The site on this target, an AlpA family transcriptional regulator from Rhodanobacteraceae, posed a problem of mixed chemistry. An arginine-rich helix and loop lay beside a second helix and a tail bearing glutamates, so an antibody Fv had to accommodate both kinds of charge, along with nonpolar surface and exposed backbone.

Target sequence: MTACTEATVGTPAHDRIVSFPELKKDWGIRFSRVHLARLEKAGRFPRRLCLGHGTVGWLTSELAQYLASHAAARSEVAV

Starting design: VH: EVQLVESGGGLVQPGGSLRLSCAASGFNVGNYKISWVRQAPGKGLEWVASIVLYINRIDYADSVKGRFTISADTSKNTAYLQMNSLRAEDTAVYYCARESHDLQADDLWGQGTLVTVSS VL: DIQMTQSPSSLSASVGDRVTITCRASQDIYDDLAWYQQKPGKAPKLLIYSASSLYSGVPSRFSGSGSGTDFTLTISSLQPEDFATYYCQQIAAIPFTFGQGTKVEIK

Computed backbone of the complex, before any changes:
Amino acid sequence: MTACTEATVGTPAHDRIVSFPELKKDWGIRFSRVHLARLEKAGRFPRRLCLGHGTVGWLTSELAQYLASHAAARSEVAV
Amino acid sequence: EVQLVESGGGLVQPGGSLRLSCAASGFNVGNYKISWVRQAPGKGLEWVASIVLYINRIDYADSVKGRFTISADTSKNTAYLQMNSLRAEDTAVYYCARESHDLQADDLWGQGTLVTVSS
Amino acid sequence: DIQMTQSPSSLSASVGDRVTITCRASQDIYDDLAWYQQKPGKAPKLLIYSASSLYSGVPSRFSGSGSGTDFTLTISSLQPEDFATYYCQQIAAIPFTFGQGTKVEIK
């Protein structure tokens, strides 16, 4: 009986899981774990994906949309 | 010129359906949290549902979950509340509201649309 | 669900009076609290966000204080246009619950 194959060689189709350390390092999102949890409970941040065995993170596509939307809203206010 | 305008309220029988619209001007609904808040006659405010398109989040109050569906159409710059299986206790003025990114509070409200559920 | 208990449910006051309205959360909501004013037949208007921050265009006689579970809205000198119903709302966790409201009436 074969368990799930976990051989990921390349990047998935333009989406991957971003871990908490990667939020700071690669995305510049410097919220604390506590603040992220609060934002998620308040419906203000993308829901984290839980892959099991303690593996959690956020989709790159949703983080990109999150940042793009904030940038767009800044432009609307400025005008 | 920044505003929200609700429409679609009216009289409906119990078990009926109604669709409310919340048309936005002066900003793009896809970039903000849009909420529906209702107020029964002579009563206080009750949050009903919220949509945050840019993070793919939709949330409902337990009292409406499974019966109401919130959605938004960015091409029409309009949010919607589809209300099915209506009950007498759903009778209220329904407001839509927008939350600014920095405030964590609804800084823009429509004038509301009345929904009456009665035999 | 986080319950918001607002008191008093109504009060009578004269122009010039200092008015204090309290709101208590059933659990810690940090500073994730807003205050709204509503006049009959009108939509609510935002007064205070983040427990103590005054919304743009709101007169400085309005102030908010508190964090955690106990919050207060104060009107330092009541004006004729301030006779309305006031609501607190927590926005720390879904569902976003309101207090029951406080009606401020002219004496």
């Amino acid at each position: 009986m074969t368990a799930c194959t976990e051989a990921t060689v390349g990047t998935p189709a333009h989406d991957r899981i971003v871990s908490f350390p990667e939020l700071k390092k690669d995305w510049g999102i410097r919220f604390s774990r506590v603040h992220l949890a609060r934002l998620e409970k308040a419906g203000r941040f993308p829901r984290r994906l839980c892959l099991g065995h303690g593996t959690v993170g956020w989709l790159t596509s949703e983080l990109a949309q999150y940042l793009a939307s904030h940038a767009a809203a800044r432009s609307e206010v400025a005008v | 010129e920044v505003q929200l305008v609700e429409s679609g309220g009216g009289l409906v029988q119990p078990g009926g359906s109604l669709r409310l619209s919340c048309a936005a001007s002066g900003f793009n609904v896809g970039n903000y949290k849009i909420s529906w808040v209702r107020q029964a006659p002579g009563k206080g405010l009750e949050w009903v549902a919220s949509i945050v398109l840019y993070i793919n989040r939709i949330d409902y109050a337990d009292s409406v979950k499974g019966r109401f569906t919130i959605s938004a159409d960015t091409s029409k710059n309009t949010a919607y509340l589809q209300m099915n299986s209506l009950r007498a206790e759903d009778t209220a003025v329904y407001y839509c509201a927008r939350e600014s990114h920095d405030l964590q509070a609804d800084d823009l409200w429509g004038q509301g649309t009345l929904v009456t559920v009665s035999s | 669900d986080i319950q918001m208990t607002q008191s008093p449910s109504s009060l009578s006051a004269s122009v010039g009076d200092r008015v204090t309205i309290t709101c208590r959360a059933s659990q810690d909501i940090y500073d994730d609290l807003a205050w709204y004013q509503q006049k009959p037949g009108k939509a609510p208007k935002l007064l205070i966000y983040s427990a103590s921050s005054l919304y743009s265009g709101v007169p400085s006689r309005f102030s908010g204080s508190g964090s955690g579970t106990d919050f207060t809205l104060t009107i330092s000198s009541l004006q004729p246009e301030d006779f309305a119903t006031y609501y607190c709302q927590q926005i720390a966790a879904i569902p976003f619950t309101f207090g029951q409201g406080t009606k401020v009436e002219i004496k």

All structures and binding effects described here were computed, and should be read as plausible estimates rather than measurements. The prefixes H: and L: mark the antibody's heavy and light chains, and residues without a prefix belong to the target. Numbering runs sequentially along each chain. Each variant was compared with its parent, the best design up to that point.

## Variant 1: H:104 and L:93

Changing Q to Y at position H:104 and A to P at position L:93 raised predicted affinity. In CDR-H3, the glutamine had rested against R44, whereas the tyrosine covered L39 as well, plausibly because a ring offers more nonpolar surface. The proline in CDR-L3 only grazed K41 and A42, as alanine had. Hydrogen bonds also appeared from H:K33 to the A42 backbone and from the L:I91 backbone to R44. Both changes were kept, with their separate contributions unresolved.

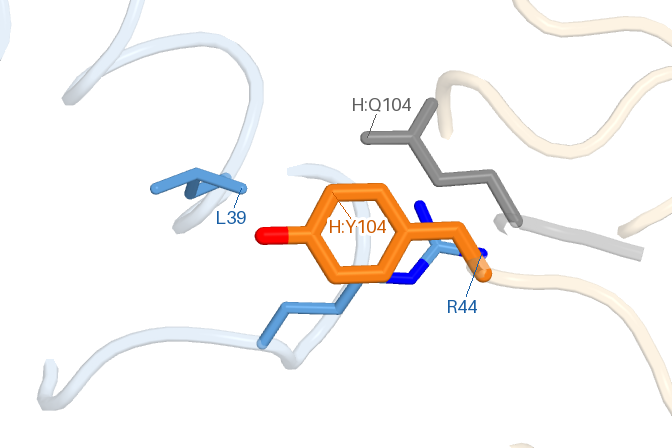
Q to Y at position H:104 is shown with L39 and R44, with the old side chain gray, the new one orange and target residues blue. Here and below, any dashes link polar atoms that lie close in one sampled model; only those that persist from model to model count as bonds in the text.

## Variant 2: H:33 and L:91

K to M at position H:33, with I to G at position L:91, was predicted to strengthen binding. The CDR-H1 lysine had hydrogen-bonded to the A42 backbone, but placed a positive charge near R44. Methionine gave up the bond and only brushed A42, G43 and R44, so relief of repulsion may have helped. Glycine preserved the backbone bond from L:91 to R44. The pair entered the parent.

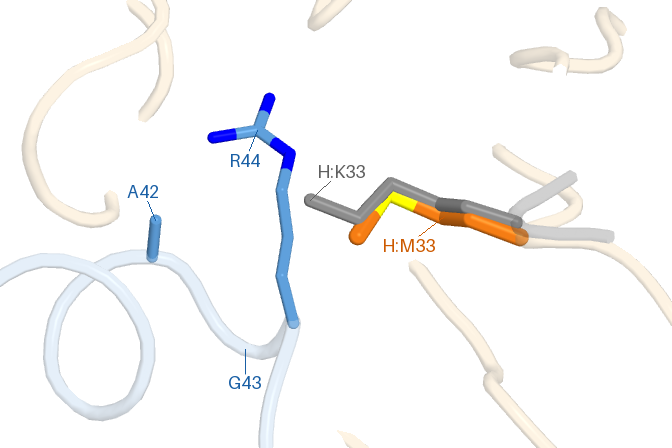
K to M at position H:33 is shown beside A42, G43 and R44.

## Variant 3: L:96

Predicted affinity fell with F to K at position L:96. This CDR-L3 ring had lain against A42 and R44. Lysine lost that packing and brought a like charge close to R44, costs that apparently outweighed new contacts from H:M33 and the L:A92 backbone to the same arginine. Phenylalanine stayed.

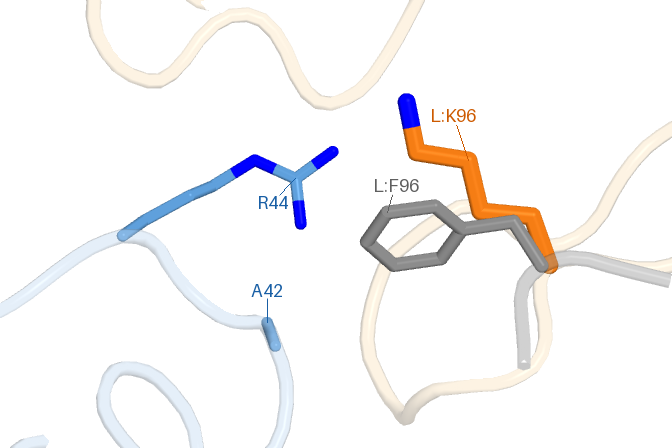
F to K at position L:96 is shown with A42 and R44.

## Variant 4: H:33 and L:30

M to E at position H:33 and Y to W at position L:30 together were predicted to weaken binding. The methionine had sat near A42 through R44, and the CDR-L1 tyrosine had leaned on R38. An acid near arginine might seem attractive, but the variant could not be placed reliably on the target, leaving no contacts to explain the loss. Neither change was kept.

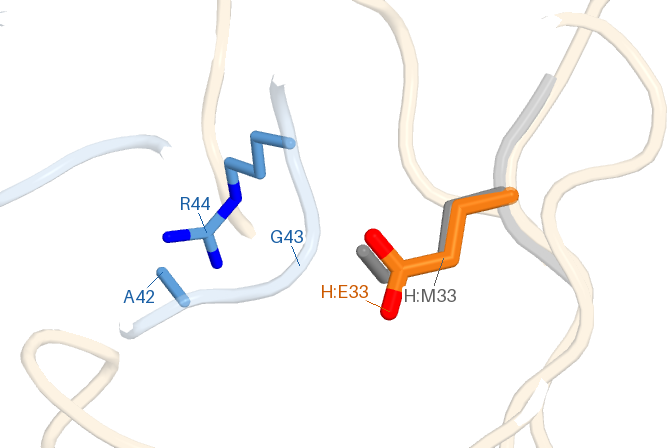
M to E at position H:33 is shown with A42, G43 and R44.

## Variant 5: H:98 and L:55

With R to H at position H:98 and Y to F at position L:55, predicted affinity held roughly steady. These residues, in CDR-H3 and CDR-L2, made only glancing contact with the terminal V79 before and after. Little seemed to depend on that edge, and the parent was retained.

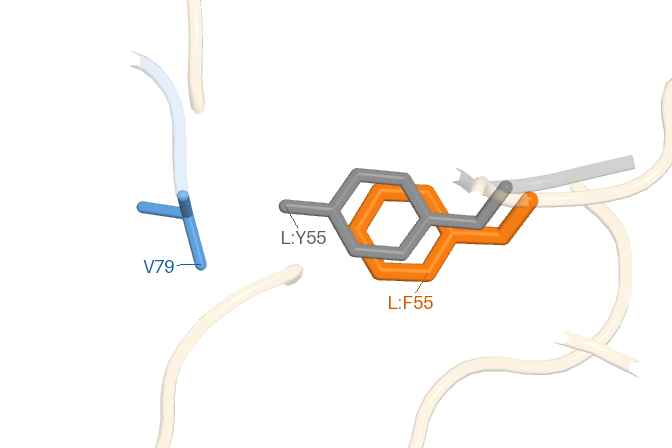
Y to F at position L:55 is shown near V79.

## Variant 6: H:28 and L:91

N to R at position H:28, paired with G to Y at position L:91, made little difference to predicted binding. In CDR-H1, arginine lost the asparagine's side-chain hydrogen bond to E76 but kept the backbone bond. Tyrosine likewise kept the backbone bond to R44. Elsewhere, H:M33 settled against G43 and the H:Y104 backbone bonded to R44, while L:F96 left R44. Gains and losses may have cancelled, and the parent stood.

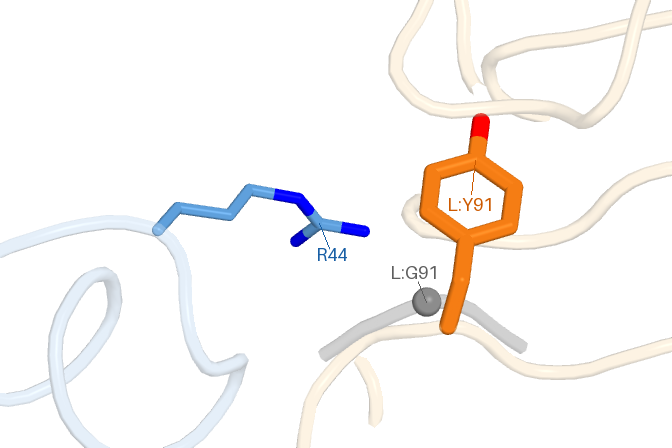
G to Y at position L:91 is shown beside R44.

## Variant 7: H:100 and H:101

The neighbouring CDR-H3 changes S to D at position H:100 and H to K at position H:101 increased predicted affinity. Histidine had packed against S69 and H70. Lysine kept both, extended to A73 and hydrogen-bonded to S69, a pattern suited to a long hydrocarbon stem with a polar tip. Neither residue at H:100 touched the target consistently, although an indirect effect remained possible. Both changes were carried forward.

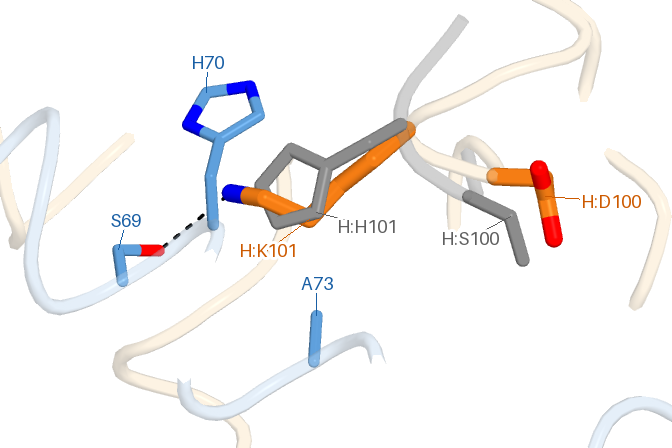
H to K at position H:101 and S to D at position H:100 are shown with S69, H70 and A73.

## Variant 8: H:104

Y to D at position H:104 lowered predicted affinity. Aspartate still touched R44 and formed a salt bridge with it, but lost the ring's contact with L39, and H:M33 withdrew from G43. Since H:E99 already paired with R44, another acid was probably worth less than the nonpolar coverage it replaced. Tyrosine was retained.

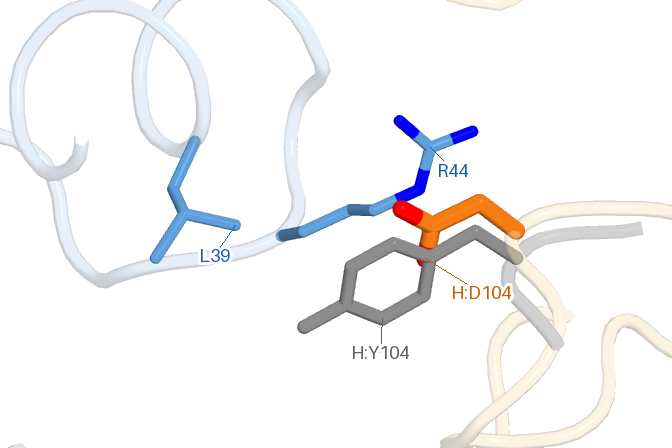
Y to D at position H:104 is shown with L39 and R44.

## Variant 9: H:27 and H:101

When F to V at position H:27 accompanied K to E at position H:101, predicted affinity dropped sharply. Both residues at H:27, in CDR-H1, merely skimmed E76. Glutamate at H:101 kept only the packing against H70, losing S69 and A73. The shorter, acidic side chain was therefore the more visible suspect, though removing the phenylalanine could also have disturbed its own loop. The variant was discarded.

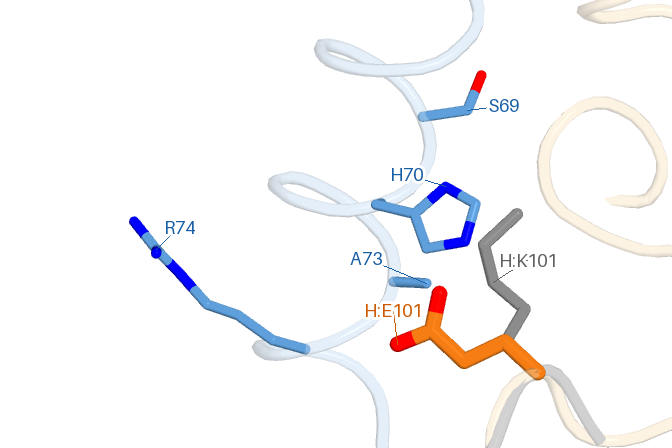
K to E at position H:101 is shown with S69, H70, A73 and R74.

## Variant 10: H:104 and L:96

Y to W at position H:104, combined with F to T at position L:96, was predicted to weaken binding greatly. The parent's rings had covered L39, R44 and A42, whereas the variant yielded no trustworthy arrangement of the complex. Tryptophan may have been too bulky or threonine too small, but the causes could not be separated. The parent kept both rings.

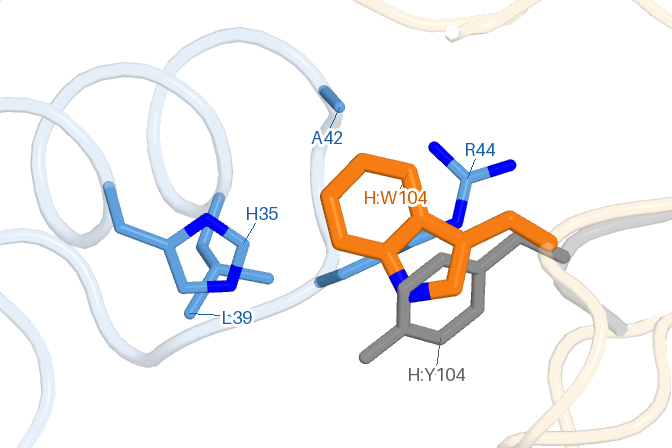
Y to W at position H:104 is shown with H35, L39, A42 and R44.

## Variant 11: H:52

Predicted affinity rose after V to A at position H:52. Either side chain at this CDR-H2 position scarcely reached G43, and the differences lay elsewhere. H:R57 gained a hydrogen bond to the F45 backbone, L:P93 packed against K41, and H:N31 exchanged a backbone bond to S69 for packing. The smaller residue may have let the surrounding loops seat more closely. Alanine was adopted.

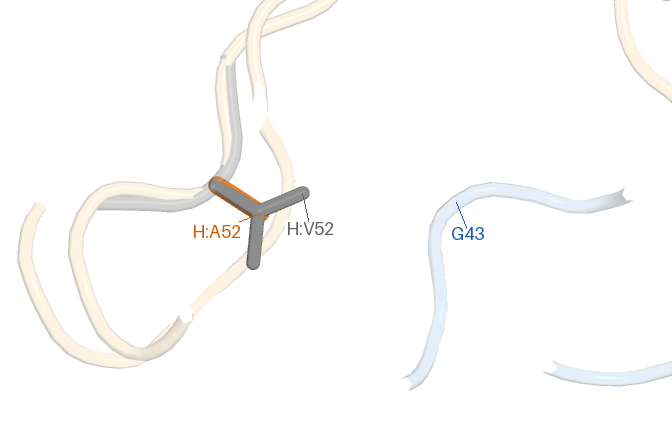
V to A at position H:52 is shown near G43.

## Variant 12: L:94

I to S at position L:94 caused a large fall in predicted affinity. The backbone of this CDR-L3 residue remained bonded to the K41 backbone, but serine lost the isoleucine's packing against A42. New backbone hydrogen bonds from H:Y104 to R44 and from L:A92 to A42 did not compensate. Hydrophobic cover over A42 thus appeared important, and isoleucine remained.

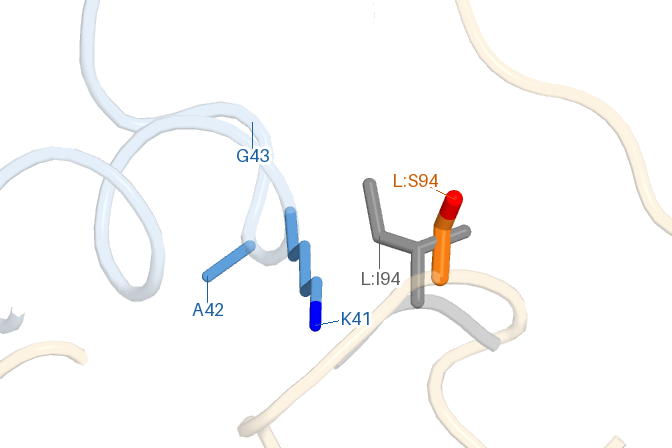
I to S at position L:94 is shown with K41, A42 and G43.

## Variant 13: H:98 and L:32

Binding was predicted to weaken with R to A at position H:98 and D to L at position L:32. Alanine gave up only faint contacts with V77 and A78, while leucine abolished a salt bridge from CDR-L1 to R38. That charge pair was a likely part of the cost, although other contacts shifted too, including the loss of H:Y104 packing against L39. Both changes were dropped.

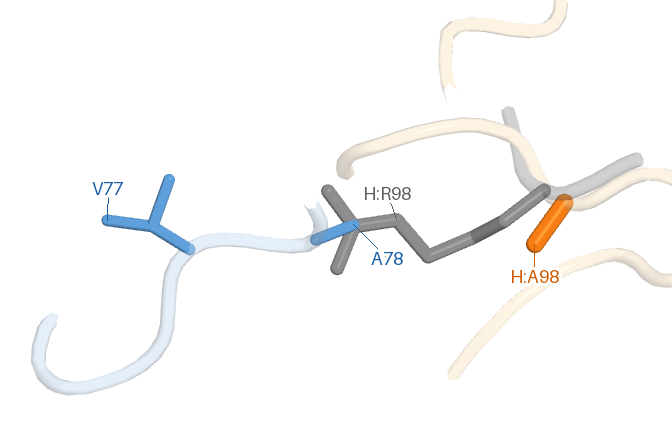
R to A at position H:98 is shown with V77 and A78.

## Variant 14: L:91 and L:93

G to I at position L:91 and P to A at position L:93, both returns to the starting sequence, reduced predicted affinity. The L:91 backbone still bonded to R44, but alanine only grazed K41, where proline had packed, and H:R57 lost its bond to F45. Tyrosine had been tolerated at L:91 in variant 6, so bulk alone seemed a poor explanation. The parent was unchanged.

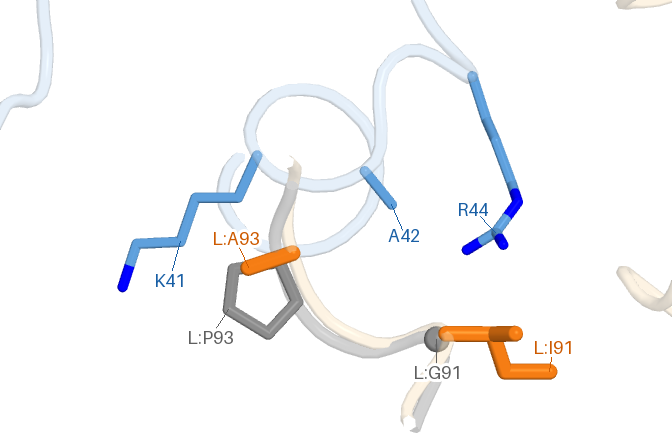
G to I at position L:91 and P to A at position L:93 are shown with K41, A42 and R44.

## Variant 15: H:59 and H:104

D to E at position H:59 and Y to F at position H:104 left predicted affinity essentially level. The longer CDR-H2 acid maintained the salt bridge with R47, and phenylalanine covered L39 and R44 as tyrosine had. The ring therefore appeared to matter more than its hydroxyl. With no gain, neither change was adopted.

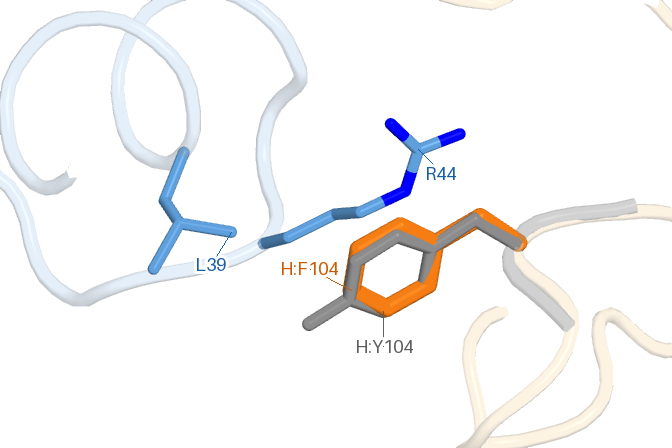
Y to F at position H:104 is shown with L39 and R44.

## Variant 16: H:53 and H:58

Predicted binding was little altered by L to V at position H:53 and I to V at position H:58. These CDR-H2 residues stayed at the fringes of Q65 and R47, respectively, so trimming them removed little interface. L:P93 lost its packing against K41 without evident cost. The parent continued.

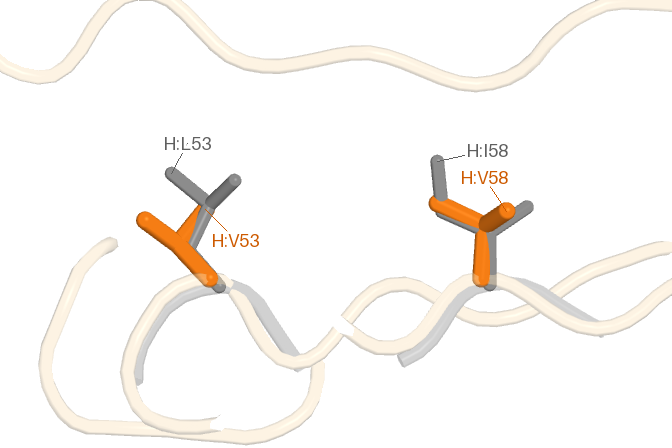
L to V at position H:53 and I to V at position H:58 are shown, with no target residue near enough to be drawn.

## Variant 17: H:57 and H:104

R to I at position H:57, together with Y to Q at position H:104, sent predicted affinity steeply down. Despite its like charge near R47, the CDR-H2 arginine had packed against G43 and R47 and bonded to the E40 and F45 backbones. Isoleucine cannot make such side-chain bonds, and glutamine had not packed against L39 in the starting design. Either loss could have mattered, but no dependable model of the complex emerged. The variant was set aside.

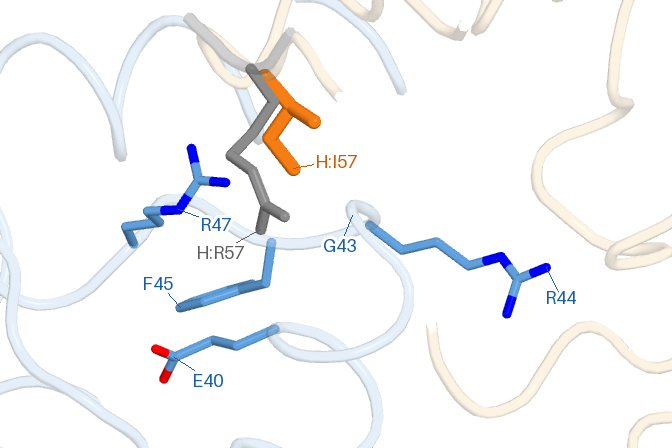
R to I at position H:57 is shown laid onto the parent's pose, with E40, G43, R44, F45 and R47.

## Variant 18: L:31 and L:93

D to S at position L:31 and P to A at position L:93 had no appreciable effect on predicted affinity. Serine gave up a marginal CDR-L1 contact with R38. Alanine again loosened the contact with K41, and H:R57 again lost its bond to F45. Those losses were thus unlikely to explain variant 14 by themselves, which cast suspicion on isoleucine at L:91, though the contacts did not show why. The parent was kept.

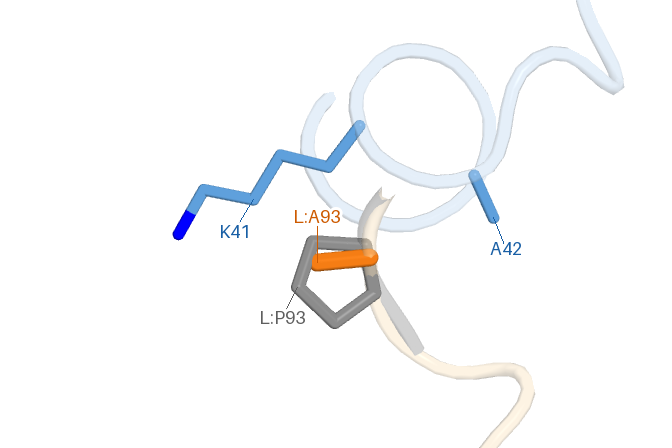
P to A at position L:93 is shown with K41 and A42.

## The resulting design

The best design was variant 11, which carried H:M33, H:A52, H:D100, H:K101, H:Y104, L:G91 and L:P93. It was predicted to bind far more strongly than the starting design, although confidence in its modelled interface was only moderate.

Final design: VH: EVQLVESGGGLVQPGGSLRLSCAASGFNVGNYMISWVRQAPGKGLEWVASIALYINRIDYADSVKGRFTISADTSKNTAYLQMNSLRAEDTAVYYCAREDKDLYADDLWGQGTLVTVSS VL: DIQMTQSPSSLSASVGDRVTITCRASQDIYDDLAWYQQKPGKAPKLLIYSASSLYSGVPSRFSGSGSGTDFTLTISSLQPEDFATYYCQQGAPIPFTFGQGTKVEIK

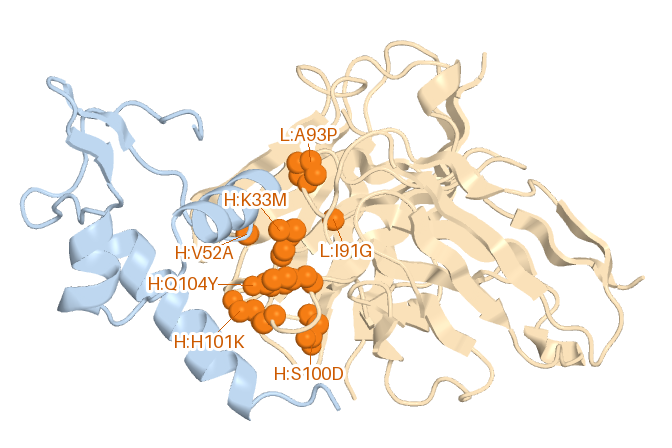
The whole final complex is shown with the target pale blue, the binder pale orange and side chains that differ from the start as orange spheres.

## What the target asked of a binder

The predictions favored nonpolar cover around L39, A42 and R44: tyrosine or phenylalanine at H:104, isoleucine at L:94 and phenylalanine at L:96. Nearby, they favored designs with neutral methionine at H:33 and small alanine at H:52. Acids at H:99, H:59 and L:32 paired with R44, R47 and R38, while H:R57 engaged exposed backbone.

Along the second helix, the favored design placed a long lysine at H:101 across S69, H70 and A73, with H:Y54 and H:I55 against Y66. Polar groups at H:56, H:28 and H:32 bonded to E62 and E76, although not every contact was tested separately.

The predictions disfavored lysine at L:96 beside R44, a small polar residue at L:94, and designs with an acid at H:101 or H:104. Above all, an added salt bridge or hydrogen bond did not, in these models, repay the loss of nonpolar packing around L39 and A42.